# Fitting a minibinder to capreomycidine synthase

This site on capreomycidine synthase from Pseudoalteromonas poses a problem of mixed chemistry. Its helices expose alanines and leucines, with charged side chains and a glycine-rich loop close by. A binder has to cover nonpolar surface while leaving the neighboring polar groups either a partner or access to water.

Everything said here about structures and binding comes from computational prediction, with nothing measured.

Target sequence: MELVLPDHIKFSQSLATPIDINLSDSCAQGVTLGELIELGGGKMPDIELGYNPIAGSEGLKAAIKAYHLPTTACVDLNQIVSFSGAQEAIFTTMAQLLDPQDEVVVCTPSYPSLATLPKQFGAIVNTVALREEDNWQVDIERLKNAVTTKTKLIIVNAPHNPTGAGLTDNEVGQIQQLAEQCGAYILSDEVSAQSHGDDRAAGGRFSAYPRSITLGVLSKSMGLPGIRVGWAICGSKALADALLAGKSYLSICGSKVDDLLATTALLHSETILAHNAKIIANNVQLMREFVSLYSQKVTWVEPRGGVLSLLKINSVRDSEKWSRQFAETSNTLLLPAKLFLLESECHFRLGTGKRNFAAGLARLETYL

Starting minibinder, 67 residues: GKTYADYASDDQVQEILEVYGKRNGLEVEDVEADKDFQDLGIVLLILIEDAKWTGEKVVQLVRDQYH

Folding the sequences together gives this model.
């Protein structure tokens, strides 16, 4: 196994010019550490810094369940494993589930880890390309055609990185039925599920399927990527035990400090999410106005959820060159969508989660 | 449906409301309408039912988080 930096990270590191606005940021705004501590008890509790439980504290797991799942969900706390970000959960899932020659189905464009990491475990990745003319919506018939008797894992992501697409309840049901028929696992990446709007009832829609793994994280909807906490909600205790075992060889356990901070954040999620949603709603409205004004130069499919979407800039023929020149001219990063496995030289990943979005959009307007 | 208050003593419920209210600048009678408190209540119920926490243990969690 030889891992290399993901292409979007290599691209960002290759920029010679300082960036002060990231128009491709995948996170909501969030709060500072001081603001988070003030939302809680106003000071850190006097706790011993011994080892944490491998799967996370019971308080953290209860907060995760309440945050991510509807109150009607039948998920026990022993089906939840916390991780050092969703990335550790993704790696652990691939390591524990995939044998050489197993097949994985994933849509493109995609967050790179979901589509590239399975190959490092010897799996065959069968991709299903999403299309702009379908508003980036999954095509269930093409998904069915990509599944074989060797399909071990079907990967879904909603709200989708980088397109902002969702899954309807009917599509969720069709995907689960497909997995059941071939005995496949489902990895449901829901790291942005709590961004923009009232989608709490939509979380964990695969969680009743015993071969499901549902991912969440503090990084995106909560805007707290510096607290290294993500989680897997497993459809069975046996699956959670397998992931817990894999995690034990990577990190032994999570940070006790991060466990406490994440618990505090999740206990105040209504306050944090309301703050973020106000910023996202304003930015989406600014984007609607921008697209209306420049409709001959740009195309934009409005996201159904999350903070990410794809912007097409009609005249661009070399998206990496365009992004470098924009960064050099304006100290603003707008990442080419090709770095997220889209075959296009004119699409870019746009983030609407941050307070500085309006300033970044003004720079884009000047540069167009 | 059941709430954490169905499993805790009257004194434990009163202490939870008072600790939360004092920390968040809320009168005790206003605490239960607060949306973040409603989410805390769900978490406390999960801990009681799923993790078999006692009322005393859930009070200590509230003290640690809001004191």
């Amino acid at each position: 196994m030889e891992l290399v930096l993901p292409d979007h990270i290599k691209f960002s590191q290759s920029l010679a010019t300082p960036i002060d606005i990231n128009l491709s940021d995948s996170c909501a705004q969030g709060v500072t550490l001081g603001e988070l501590i003030e939302l809680g008890g106003g000071k850190m509790p006097d706790i011993e810094l011994g080892y944490n439980p491998i799967a996370g504290s019971e308080g953290l797991k209860a907060a995760i369940k309440a945050y991510h799942l509807p109150t009607t969900a039948c998920v026990d706390l022993n089906q939840i494993v916390s991780f050092s970000g969703a990335q550790e959960a993704i790696f652990t899932t691939m390591a524990q589930l995939l044998d050489p020659q197993d097949e994985v189905v994933v849509c493109t464009p995609s967050y790179p880890s979901l589509a590239t990491l399975p190959k490092q475990f010897g799996a065959i990745v069968n991709t299903v390309a999403l299309r702009e003319e379908d508003n980036w919506q999954v095509d269930i018939e093409r998904l069915k055609n990509a599944v074989t008797t060797k399909t071990k894992l079907i990967i879904v992501n909603a709200p989708h990185n980088p397109t902002g697409a969702g899954l309807t309840d009917n599509e969720v049901g069709q995907i689960q039925q497909l997995a059941e028929q071939c005995g496949a696992y489902i990895l449901s990446d829901e790291v942005s599920a709590q961004s923009h709007g009232d989608d709490r009832a939509a979380g964990g829609r695969f969680s009743a399927y015993p071969r499901s793994i549902t991912l969440g994280v503090l990084s995106k909807s909560m805007g707290l990527p510096g607290i290294r906490v993500g989680w897997a909600i497993c459809g069975s205790k046996a699956l959670a035990d397998a992931l817990l075992a894999g995690k034990s060889y990577l990190s032994i356990c999570g940070s006790k400090v991060d466990d406490l901070l994440a618990t505090t954040a999740l206990l105040h999620s209504e306050t944090i999410l309301a703050h973020n949603a106000k910023i996202i709603a304003n930015n989406v409205q600014l984007m609607r106005e921008f697209v209306s004004l420049y409709s001959q130069k740009v195309t934009w499919v409005e996201p159904r959820g999350g903070v990410l979407s794809l912007l097409k800039i009609n005249s661009v023929r070399d998206s990496e060159k365009w992004s470098r020149q924009f960064a050099e001219t304006s100290n603003t990063l707008l990442l080419p969508a090709k770095l997220f496995l889209l075959e296009s030289e004119c699409h870019f990943r746009l983030g609407t989660g941050k307070r500085n979005f309006a300033a970044g959009l003004a720079r884009l307007e000047t540069y167009l | 449906g059941k709430t954490y208050a169905d499993y805790a003593s009257d004194d434990q419920v009163q202490e939870i409301l008072e600790v939360y209210g004092k920390r968040n600048g809320l009168e005790v009678e206003d605490v239960e309408a607060d949306k973040d408190f409603q989410d805390l209540g769900i978490v406390l119920l999960i801990l009681i039912e799923d993790a078999k926490w006692t009322g005393e243990k859930v009070v200590q969690l509230v003290r640690d988080q809001y004191h």

Each variant was built on and compared with the best design so far, called the reference.

## The glycine loop and the binder's third helix

The Arg23Ala + Leu47Glu variant was predicted to leave the binder far less able to bind the target. Arg23, in binder helix 1, had made a salt bridge with target Glu38 and hydrogen bonds to the backbone of Glu38, Gly40 and Gly41. Leu47, in helix 3, had rested against target Glu58 and Ala62. The variant could not be placed reliably, and either losing the arginine or putting an acid beside Glu58 could be responsible.

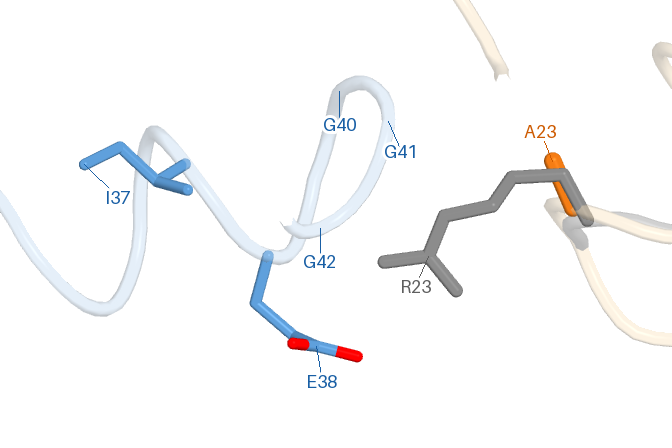
Arg23Ala laid onto the reference pose near target Glu38, Gly40 and Gly41, with the old side chain gray, the new one orange and target residues blue. Each close-up shows one of several predicted models, with close polar atoms joined by dashes; the description keeps to bonds found in a majority of the models.

With Asp50Glu in helix 3, the modelled complex seemed much more loosely bound. Asp50 had paired with target Lys65 and touched Leu77, close to the like charge of Asp76. No dependable pose emerged, but since glutamate keeps the charge, its extra length may have been the trouble.

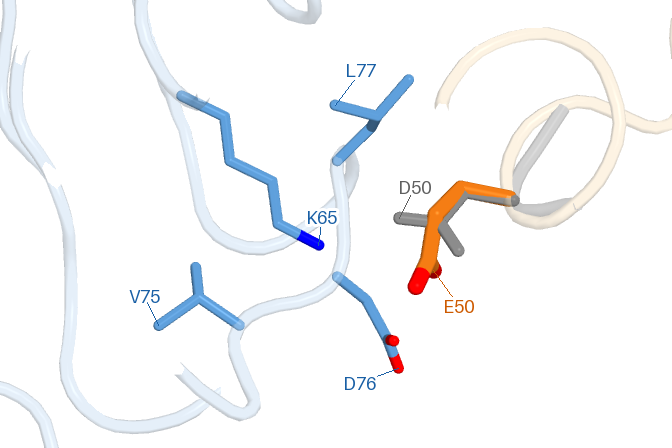
Asp50Glu overlaid on the reference pose beside target Lys65, Asp76 and Leu77.

Ala51Lys, next along the helix, was expected to lower affinity sharply. Alanine had only grazed target Glu58 and Leu77. The lysine's position remained uncertain, though a long side chain may not fit there, even with an acid nearby.

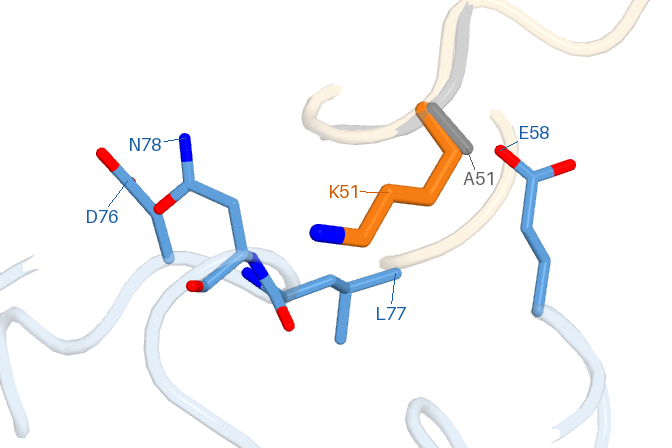
Ala51Lys on the reference pose near target Glu58, Asp76 and Leu77.

The binder with Asp39Ser + Val43Glu was predicted to bind far less avidly than the reference. In helix 3, Asp39 had sat near the like-charged target Glu270, while Val43 nestled among target Ala62, Ala63 and Leu267. Burying a charge in that nonpolar patch is a plausible cause, but the edits were not separated and the binding geometry was unresolved.

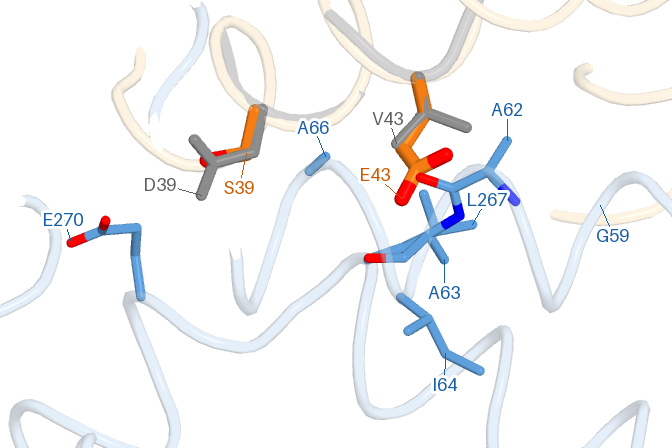
Asp39Ser + Val43Glu on the reference pose with target Ala62, Ala63, Leu267 and Glu270.

The Asp50Met variant was computed to be much less able to bind. It gave no trustworthy pose. Methionine could in principle cover target Leu77, but cannot replace the salt bridge to Lys65.

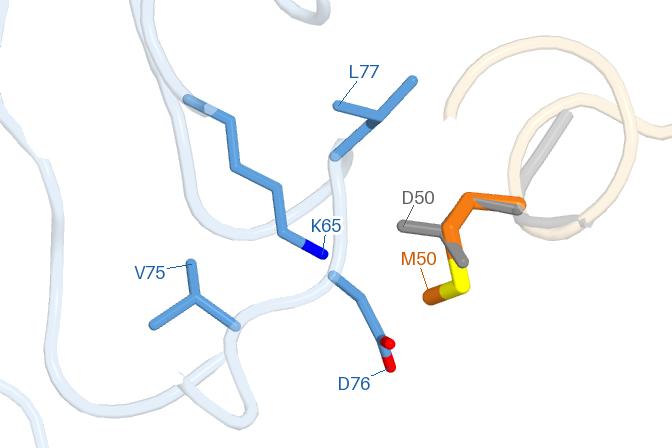
Asp50Met on the reference pose beside target Lys65, Asp76 and Leu77.

With Asp36Ser + Leu40Trp, the predicted complex seemed far more loosely bound. Early in helix 3, Asp36 had hydrogen-bonded to the backbone of target Glu270 and Thr271 and to the Thr271 side chain, while Leu40 lay against Leu267. Serine may fall short of those partners, or tryptophan may crowd the surface; without a reliable pose, the cause stayed open.

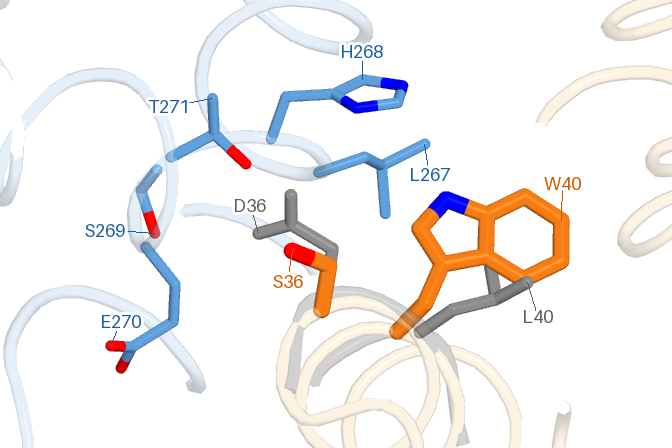
Asp36Ser + Leu40Trp on the reference pose along target Leu267 to Thr271.

Ala51Asp in the binder was expected to lower affinity. Its contacts could not be established, though aspartate might repel target Glu58. With both charges faring poorly here, alanine's small size or neutrality may be what suits the position.

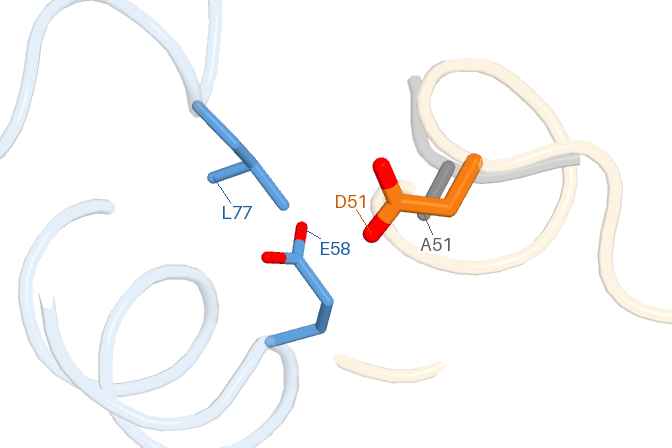
Ala51Asp near target Glu58 and Leu77.

The binder with Lys35His was predicted to bind much less avidly than the reference. Lys35, in helix 3, had leaned on target Glu270, and the variant had no clear placement. Shorter and mostly neutral, histidine may complement that acidic edge poorly.

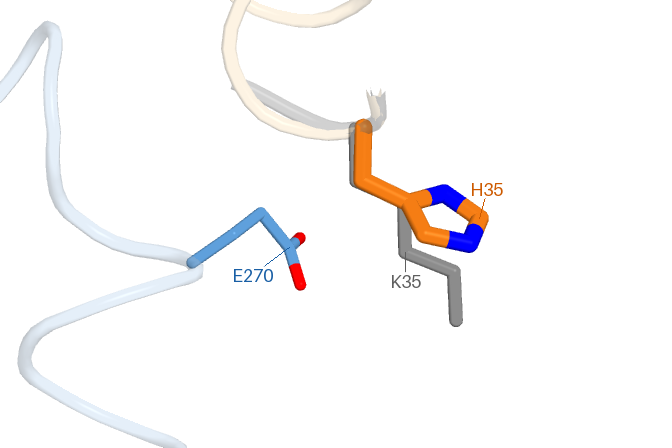
Lys35His on the reference pose beside target Glu270.

The Asp50Tyr variant was modelled as far less able to bind, again without a settled pose. Tyrosine adds bulk and removes the charge that paired with target Lys65. Together with glutamate and methionine, it suggested that this position needs both a negative charge and a short reach.

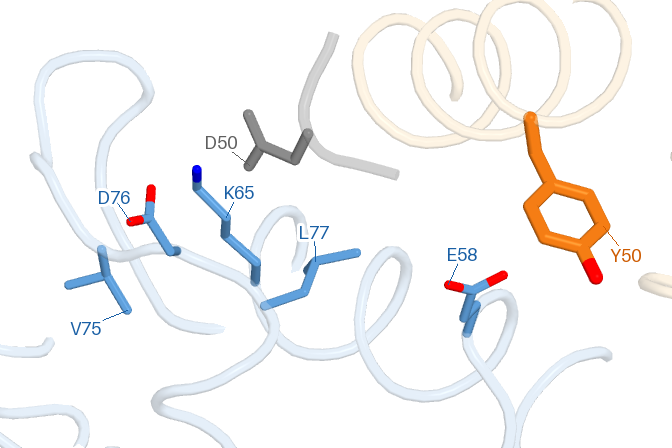
Asp50Tyr on the reference pose among target Glu58, Lys65, Asp76 and Leu77.

## Around target Ala66 and Glu38

With Ile42Arg in helix 3, the modelled complex seemed much more tightly bound, and this variant became the reference. Isoleucine had covered target Ala66, whereas arginine only brushed Thr71. Elsewhere, binder Asp36 gained a hydrogen bond to target His268, and binder Tyr66 met target Gly40. Arginine may suit a partly exposed rim, but its own contacts did not explain so large a gain.

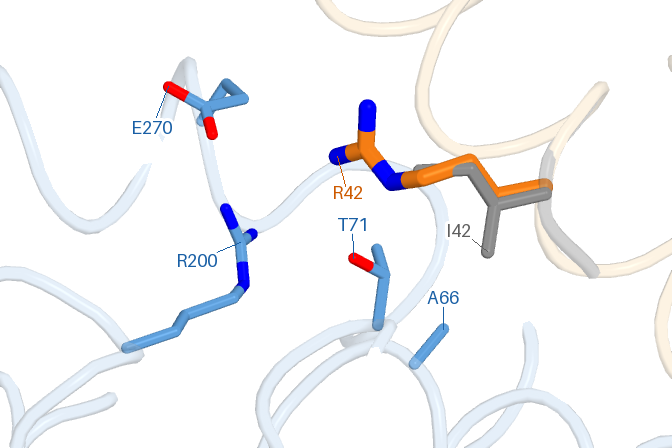
Ile42Arg with target Ala66, Thr71, Arg200 and Glu270.

Arg23Tyr was expected to lower affinity relative to this new reference. Tyrosine still touched target Gly41 and hydrogen-bonded to Glu38 and the Gly42 backbone, but the Glu38 salt bridge and the Gly40 backbone bond disappeared. So did the newly gained contacts of binder Asp36 and Tyr66. Neutral hydrogen bonds apparently could not stand in for the charge.

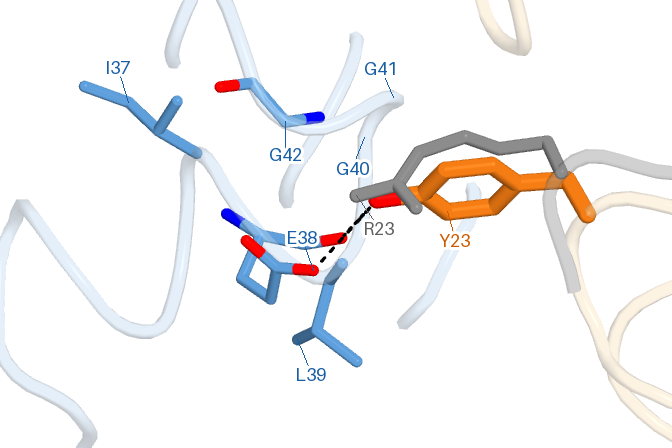
Arg23Tyr beside target Glu38, Gly40, Gly41 and Gly42.

The binder with Asp39Gln was predicted to bind more avidly than the reference, and the edit was carried forward. Asp39 had by now formed a salt bridge with target Arg200, yet remained close to Glu270. Glutamine gave up that bridge and settled against target Ala66 and Leu267. Added packing and relief from repulsion probably outweighed the loss.

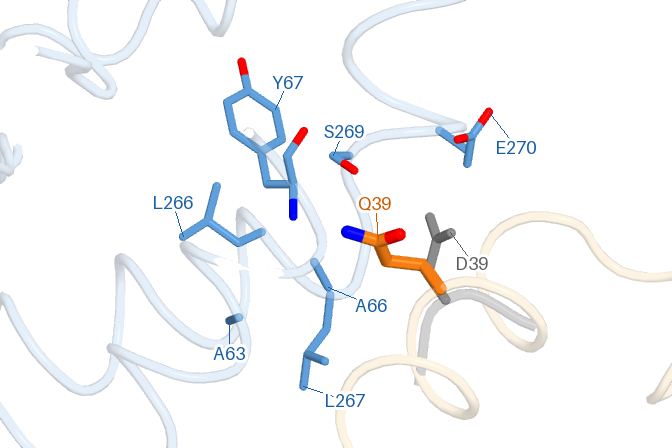
Asp39Gln among target Ala66, Leu267 and Glu270.

## Target His268 and the neighboring helical face

The Tyr20Asn variant was computed to leave the binder far less able to bind. Tyr20, in helix 1, had only skimmed target His268, and asparagine made no lasting contact. However, binder Arg23 lost its Glu38 salt bridge and its bonds to the target backbone at Glu38 and Gly40. New contacts from binder Arg42 to target Ala66 and Leu69 did not compensate. The tyrosine may therefore help hold helix 1 in position.

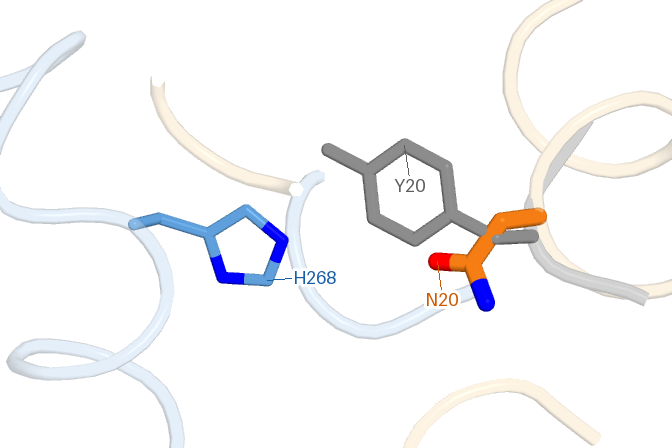
Tyr20Asn near target His268.

With Lys35Arg + Ile46Leu, the predicted complex seemed more loosely bound. Arginine added a salt bridge to target Glu270. Leucine, farther along helix 3, kept isoleucine's contacts with target Ala62, Lys65 and Ala66 but lost Leu77. That gap may have cost more than the bridge gained, although neither edit was tested alone.

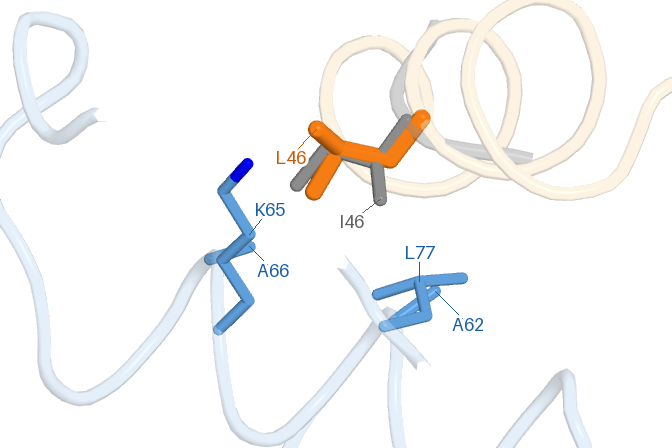
Ile46Leu with target Ala62, Lys65, Ala66 and Leu77.

Asn24Met + Leu61Phe was expected to raise affinity, and both edits were kept. In helix 1, Asn24 had scarcely reached target Leu39 and His268, whereas methionine lay against Gly40 and His268. In helix 4, Leu61 had made no consistent contact, whereas phenylalanine covered target Gly59, Thr263 and Leu267. Binder Trp53 also gained packing against target Glu58, while binder Gln65 lost its hydrogen bond to Thr264. Broader nonpolar coverage likely helped, though each edit's share is unknown.

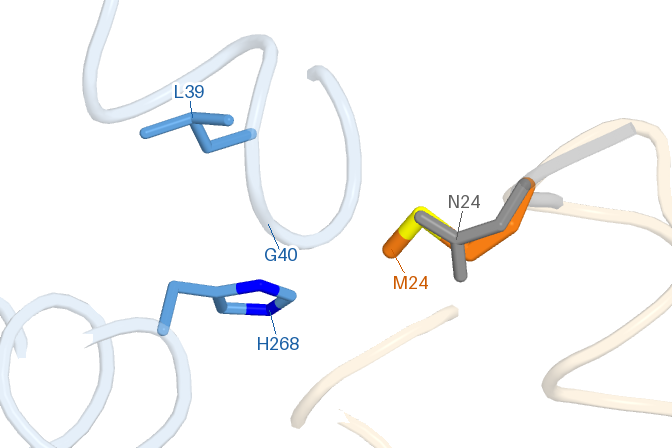
Asn24Met beside target Leu39, Gly40 and His268.

## The interface as a whole

The best design combined Asn24Met + Asp39Gln + Ile42Arg + Leu61Phe. It had a confidently modelled interface and was predicted to bind far better than the start.

Final sequence: GKTYADYASDDQVQEILEVYGKRMGLEVEDVEADKDFQQLGRVLLILIEDAKWTGEKVVQFVRDQYH

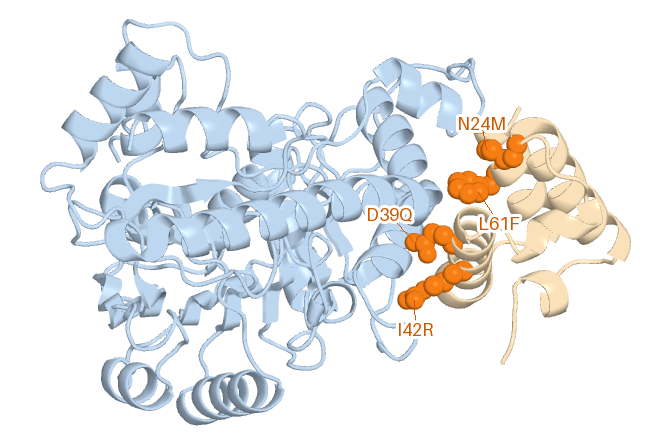
The final complex, with the target pale blue, the binder pale orange and side chains that differ from the start as orange spheres.

The predictions favor a binder with a nonpolar stripe on helix 3, where Leu40, Val43, Ile46 and Leu47 cover the target's alanines and leucines. Neutral glutamine suits position 39 beside that stripe, and arginine suits position 42 at its rim. Large hydrophobic side chains at 24 and 61, tested only together, extend the covered surface.

Around this center, they favor specific polar partners: binder Arg23 for target Glu38 and the glycine loop, a short acid at 50 for target Lys65, and lysine at 35 beside target Glu270. Binder Asp36 supplies hydrogen bonds around target Thr271. Tyrosine at 20 and alanine at 51 appear worth keeping despite their slight contact with the target.

The predictions argue against lengthening or neutralizing binder Asp50, removing the charge at 23, or adding one at 51. Less certainly, because the evidence came from paired edits, they also disfavor acids or a bulky tryptophan within the nonpolar stripe.